Changing an antibody against a Bacillus fibronectin type III domain

The starting design is an antibody Fv, a pair of heavy and light variable domains, set against a fibronectin type III domain-containing protein from Bacillus. Every structure and binding outcome here comes from a prediction, and none has been measured.

Target sequence: MKSKAVEFVTPPKAPENFQYQDLKNKSVKLTWDTVSGAQKYRVYRFSVKIAEVSNPSWSTTYLTPGTAYNFFVTAVGEGGESKQSNWIYFTAPKE

Starting design: VH: QVQLVQSGAEVKKPGSSVKVSCKASGGTFRNYLDSWVRQAPGQGLEWMGSIFPRFNFVNYAQKFQGRVTITADESTSTAYMELSSLRSEDTAVYYCARQQSIRGLHWGQGTLVTVSS VL: DIQMTQSPSSVSASVGDRVTITCRASQGIDKFLNWYQQKPGKAPKLLIYAASSLESGVPSRFSGSGSGTDFTLTISSLQPEDFATYYCQQILYGSTFGQGTKVEIK

Predicted complex (target, then binder):
């Protein structure tokens, strides 16, 4: 069977175990599980894509102390972009 | 593309409060960072605060802490900014603005608030 | 709050001149900085996003550079329509603006 619909390679699954670690007043590391079929990952802050990375992690030193943040990530593969991971959210310590 | 429509101009007396609304059309309301920015006559742009409705995250500029309250109503896709204890120097155009990408803000049309005795 | 300090506060220049405006953040903001042009009675118009990316429809005489704390907007050859006030804005969390730079054309 061949038609325009035959080109439906599905997107990768949503990243799992999305979490933060090493949170400090200006820095944080975000990690998630590797996704089968992912060529890269997209990091969203406040629903705005801020990064694309090839490894299942992302770090920043640009947090504003005392400010609340939220993120999600997606995986991108041949079939397109996955659904969103779980959201994470935290407040950067003041010090 | 989002469109932000604000409530109309207001004239207020010193000591009173004003509440400006900002209705969003298009997109998912709760998943965007909405900001309030004002501009007094002949002055620059001044950020007042922001809200991210999904988690009810609200951040206020230090200058306005204690006088400004920013809220959102998801059922009407409307954000609100209330400024209390008005003074003549609060006369300004008040804008709502939404960040949907790193390309900056989509702006409402502005609401003139005049504070005079 | 992240403070944004612009300089100069105003500049008077002739058509064809190169104009440079600087913006300094009170703490690192990576490249999360935008430049806006505002004409009297109008809402600000985006020129540059992510420190150096030109917004669609904006003339190529506008350019931006910098990262971290120090940023520059350049108008390579000033035109009569470039009379306006220019603002930098950080968008890391919330939004704070520089004081503005008024560009006057003779």

Residues are numbered sequentially along each chain, not by an antibody scheme, and binder residues are marked heavy or light. Heavy Leu33, heavy Phe52 and light Tyr93 gather around target Phe46. The second heavy loop, CDR-H2, covers target Asn70, Trp87 and Tyr89, while light Asp30 and Leu92 rest against target Tyr62. Each step alters the parent sequence, meaning the best design so far, and is judged against it.

Suppose heavy F57L + light G28N is introduced. What happens to binding? Prediction: probably very little, and the parent sequence stays.

Heavy Leu57 keeps the old ring's contacts with target Ala68 and Tyr89 and also reaches Asn70. Light Asn28 leans on target Tyr62, which glycine only grazes, and heavy Asn59 gains a hydrogen bond to the target Ala68 backbone. The added contacts bring no clear advantage.

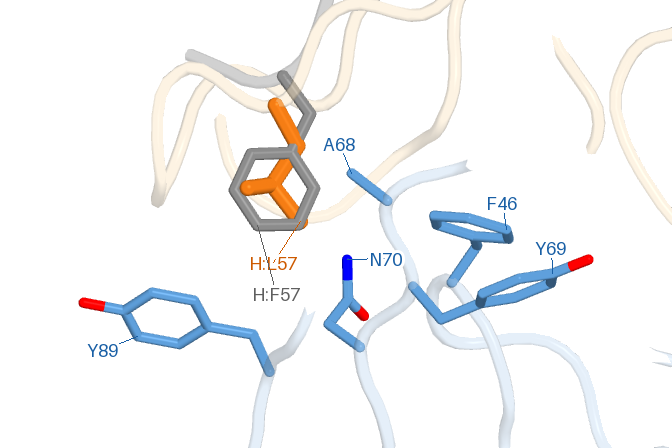
Heavy F57L near target Ala68, Asn70 and Tyr89, with the old side chain gray, the new one orange and target residues blue. Here and below, any dashes link polar atoms that lie close in one sampled model; some don't hold up in repeat predictions, and the text doesn't count them.

Does heavy L33K + heavy F55I + light G28I help or harm binding? Prediction: it harms it badly.

In the parent sequence, heavy Leu33 sits on target Phe46, and heavy Phe55 spans target Asn70, Trp87 and Tyr89. The variant has no reliable modelled position, so its contacts are unknown. Burying lysine's charge beside a phenyl ring may be costly, but the other changes could also contribute.

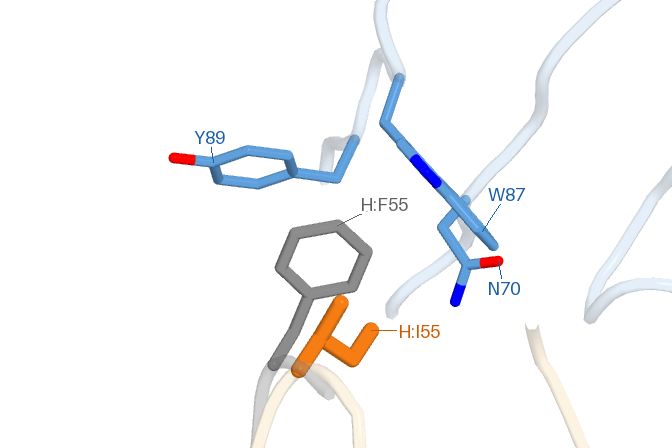
Heavy F55I laid onto the earlier pose, beside target Asn70, Trp87 and Tyr89.

Up, down or flat: where does heavy F57I + heavy Q100N take binding? Prediction: sharply down.

Heavy Ile57 still meets target Ala68 and Tyr89 and adds Phe46, while light Tyr93 loses its own contact with that ring. The shorter heavy Asn100 gives up a glancing touch on target Val48. Packing around target Phe46 may be disturbed, though these small differences hardly explain so large a drop.

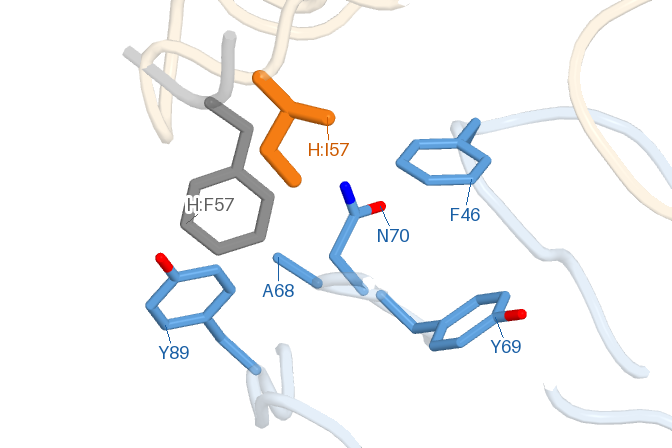
Heavy F57I among target Phe46, Ala68 and Tyr89.

Is heavy T28S + heavy N31D deleterious to binding? Prediction: no, it is advantageous, and both changes enter the parent sequence.

Heavy position 28 has no steady target contact before or after. Heavy Asp31, like the similarly shaped asparagine, lies against target Trp87 and hydrogen-bonds through its backbone to target Ser47. The added negative charge might suit a target rich in lysine, but the contacts do not explain the gain.

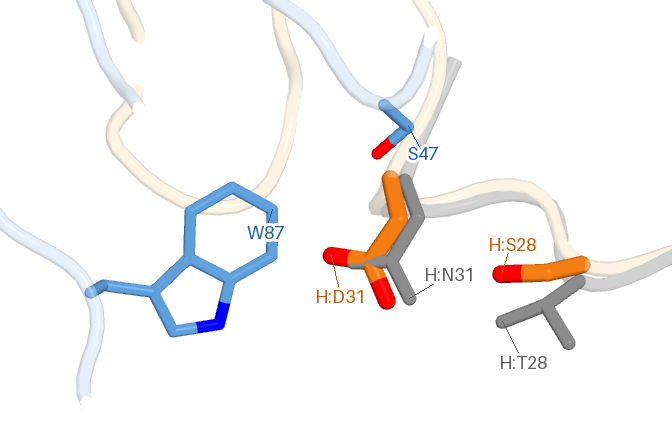
Heavy N31D and T28S, with target Ser47 and Trp87.

What would happen to binding with heavy L33M + heavy F55I? Prediction: it would probably weaken greatly.

The complex cannot be modelled with confidence. Methionine is uncharged, so buried charge cannot be the reason this time. Either its longer chain fits target Phe46 poorly, or isoleucine, which branches close to the backbone, is a poor substitute for the ring beside target Trp87 and Tyr89. The step does not separate these possibilities.

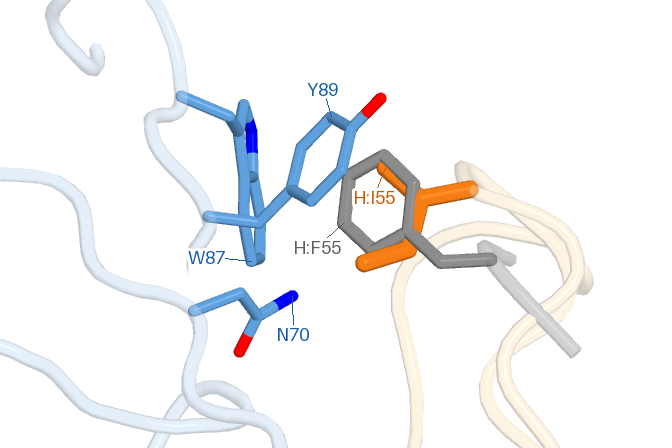
Heavy F55I beside target Asn70, Trp87 and Tyr89.

Put plainly, does heavy S101N + light I29V + light D30N help or harm? Prediction: it harms binding severely.

Beforehand, heavy Ser101 skims target Val48, light Ile29 skims target Tyr62, and light Asp30 sits more fully on that tyrosine. These substitutions look mild, yet together they leave no dependable pose from which to read a cause.

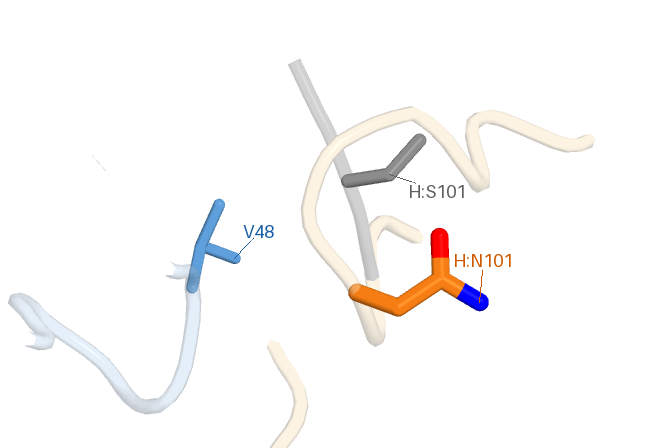
Heavy S101N superimposed on the earlier pose, near target Val48.

Is binding up, down or flat with heavy Q100W + light Q27S + light G28S? Prediction: far down.

In the parent sequence, light Gln27 hydrogen-bonds to target Thr64 and the backbone of target Leu63. Serine loses both bonds, probably because it is too short. Light Ser28 settles against target Tyr62, but heavy Trp100, for all its bulk, still only brushes target Val48.

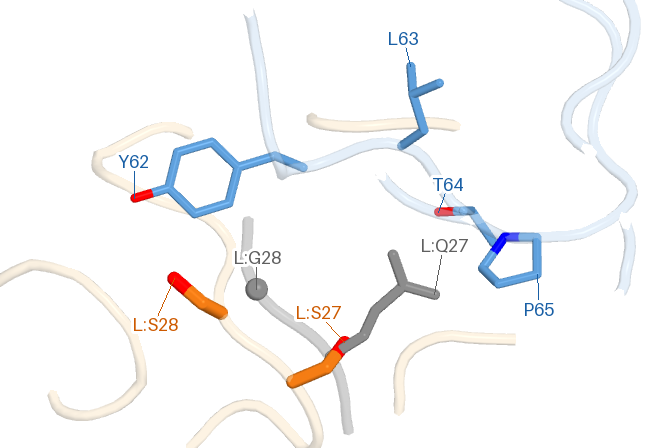
Light Q27S and G28S alongside target Tyr62, Leu63 and Thr64.

Is heavy D31F + heavy F55Y deleterious? Prediction: yes, strongly so.

Both original residues touch target Trp87. One change replaces a small acid with a large ring, and the other adds a hydroxyl to a ring already in contact. Crowding is plausible, but the variant's placement is too uncertain to confirm it.

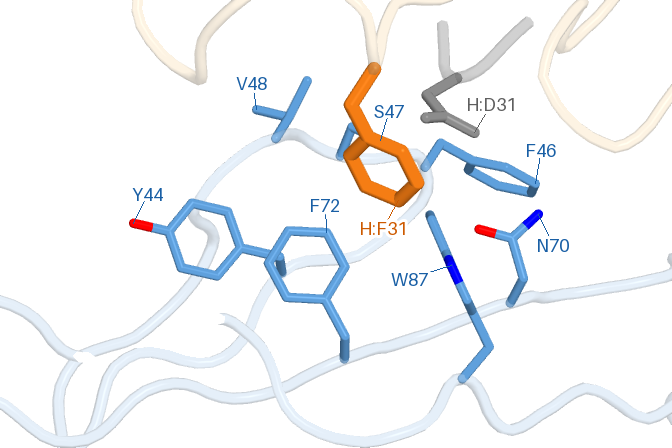
Heavy D31F laid onto the earlier pose, near target Ser47, Phe72 and Trp87.

Suppose the binder takes on heavy F52Y + light Q27Y. How does binding respond? Prediction: it likely becomes much weaker.

Heavy Phe52 nestles among target Phe46, Asn70 and Trp87, where an extra hydroxyl may lack room or a partner. The light change removes the glutamine that bonds to target Leu63 and Thr64. With no trustworthy pose, either could be responsible.

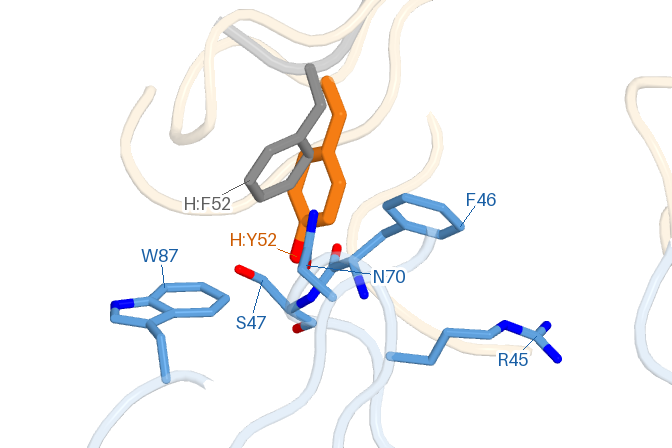
Heavy F52Y overlaid on the earlier pose, among target Phe46, Asn70 and Trp87.

Does heavy I102L + light Y93D help or harm binding? Prediction: it helps, and both changes carry forward.

Light Asp93 trades tyrosine's contact with target Phe46 for hydrogen bonds to target Thr64 and Thr67, whose hydroxyls are natural partners for a carboxylate. Heavy Leu102 rests on target Val48, which isoleucine scarcely reaches. Together these gains appear to outweigh the loss of light Gln27's bond to target Leu63.

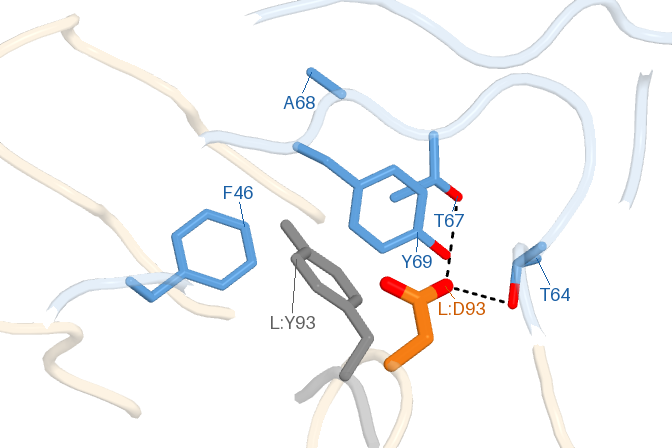
Light Y93D with target Phe46, Thr64 and Thr67.

Up, down or flat: how does heavy F29S + heavy F55L + heavy Q99S affect binding? Prediction: up, and this becomes the parent sequence.

Heavy Ser99 hydrogen-bonds to the target Ser47 backbone, whereas glutamine only grazes target Val48. Heavy Leu55 keeps target Asn70 and Tyr89 but releases Trp87, so a ring is not essential here. Heavy position 29 has no steady contact either way.

The whole binder also shifts. Heavy Leu33 gains target Val48, light Phe32 gains target Trp58, and heavy Phe57 moves from target Ala68 and Tyr89 to Phe46. No single change can claim the credit.

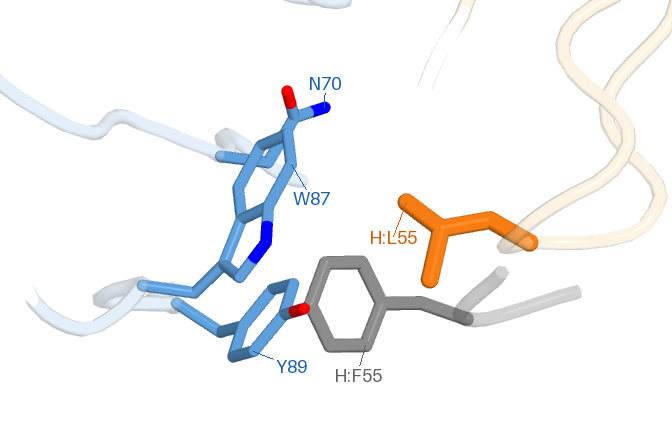
Heavy F55L next to target Asn70, Trp87 and Tyr89.

Is heavy S99A + heavy S101I deleterious to binding? Prediction: no, it is roughly neutral, and the parent sequence stands.

Lacking a hydroxyl, heavy Ala99 loses the bond to target Ser47. The larger heavy Ile101 keeps target Phe72 and extends to Gln84, and light Asp30 gains a hydrogen bond to target Thr60. Gains and losses may simply cancel.

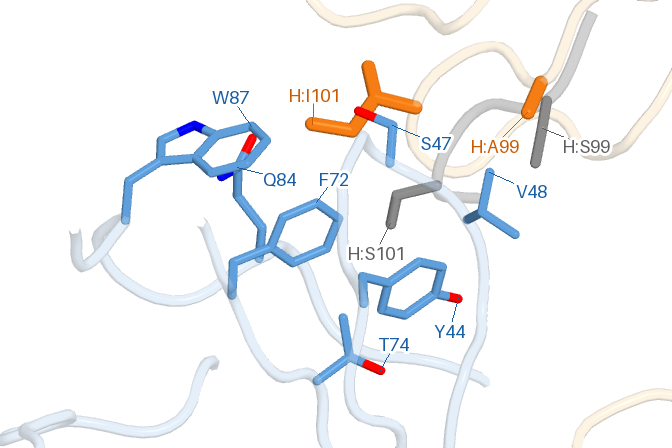
Heavy S101I and S99A near target Ser47, Phe72 and Gln84.

If heavy D31F + heavy F52A + light L92D were introduced, what would binding do? Prediction: it would probably fall steeply.

Light Asp92 leaves target Tyr62 for a salt bridge with Arg45 and hydrogen bonds to Thr64 and Tyr69. But heavy Ala52 no longer reaches target Phe46 or Trp87, and heavy Phe31 loses the backbone bond to target Ser47. As the pose shifts, light Tyr49 also loses its bond to target Arg42. The new polar contacts apparently cannot repay these losses.

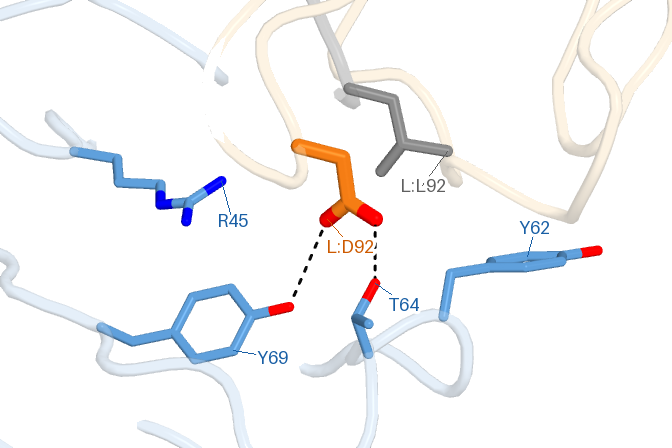
Light L92D among target Arg45, Tyr62, Thr64 and Tyr69.

Is heavy L33I + light S53I a help or a harm to binding? Prediction: a large harm.

Heavy Ile33 retains target Val48 but loses Phe46. Light Ile53 cannot make serine's hydrogen bond to target Glu52, and in the shifted pose light Tyr49 loses its packing on that glutamate and its bond to target Arg42. Both a hydrophobic patch and a polar one seem to suffer.

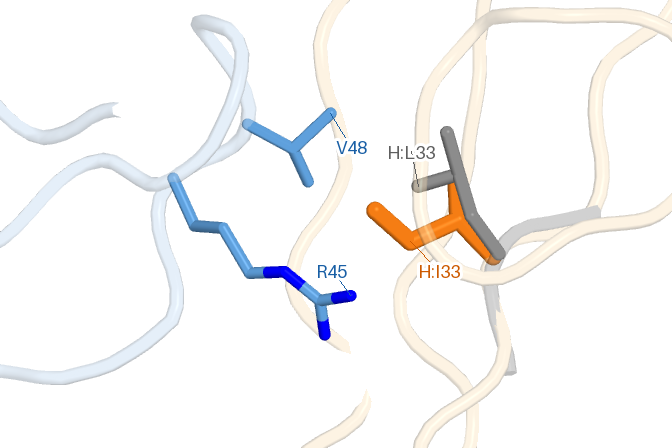
Heavy L33I near target Arg45 and Val48, with the old binder laid onto the new pose.

Does binding go up, go down or stay flat with heavy S99Y + light Y49Q? Prediction: about flat, so neither change is kept.

Heavy Tyr99 replaces serine's hydrogen bond with packing on target Ser47 and Val48. Light Gln49 still touches target Lys49 but drops the bonds to Arg42 and Glu52. New hydrogen bonds elsewhere may compensate, including heavy Asp31 to target Gln84 and light Ser53 to target Lys49.

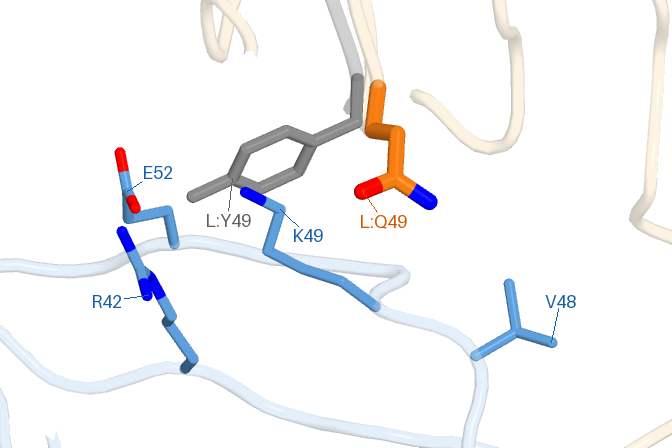
Light Y49Q beside target Arg42, Lys49 and Glu52.

The best design overall carries heavy T28S + F29S + N31D + F55L + Q99S + I102L and light Y93D. It has a confidently modelled interface and is predicted to bind far better than the start.

Final design: VH: QVQLVQSGAEVKKPGSSVKVSCKASGGSSRDYLDSWVRQAPGQGLEWMGSIFPRLNFVNYAQKFQGRVTITADESTSTAYMELSSLRSEDTAVYYCARSQSLRGLHWGQGTLVTVSS VL: DIQMTQSPSSVSASVGDRVTITCRASQGIDKFLNWYQQKPGKAPKLLIYAASSLESGVPSRFSGSGSGTDFTLTISSLQPEDFATYYCQQILDGSTFGQGTKVEIK

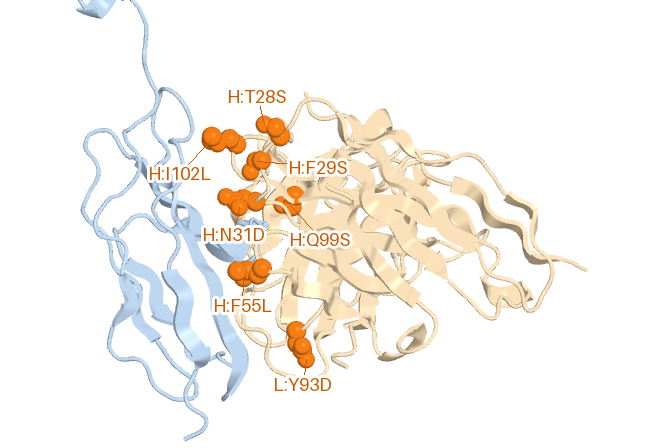
The final complex, with the target pale blue, the binder pale orange and side chains that differ from the start as orange spheres.

Against this target, the predictions favor hydrophobic cover for target Phe46, Trp87 and Tyr89, supplied by heavy Leu33, Phe52, Leu55 and Phe57. Around it they favor well-placed polar groups: heavy Asp31 by target Ser47, light Ser53 by target Glu52, and light Glu55 in a salt bridge with target Lys49. Light Asp93 belongs to a favored step, though its threonine bonds are not among the final contacts. Heavy position 99 tolerates serine, alanine or tyrosine in the combinations tried.

The predictions argue against replacing heavy Leu33, heavy Phe52, heavy Gln100 or light Gln27, and against phenylalanine at heavy 31 or isoleucine at heavy 55. Each recurs in steps with large predicted losses, though always alongside other changes. Above all, they favor keeping the packing on target Phe46 and Trp87 over collecting new contacts elsewhere.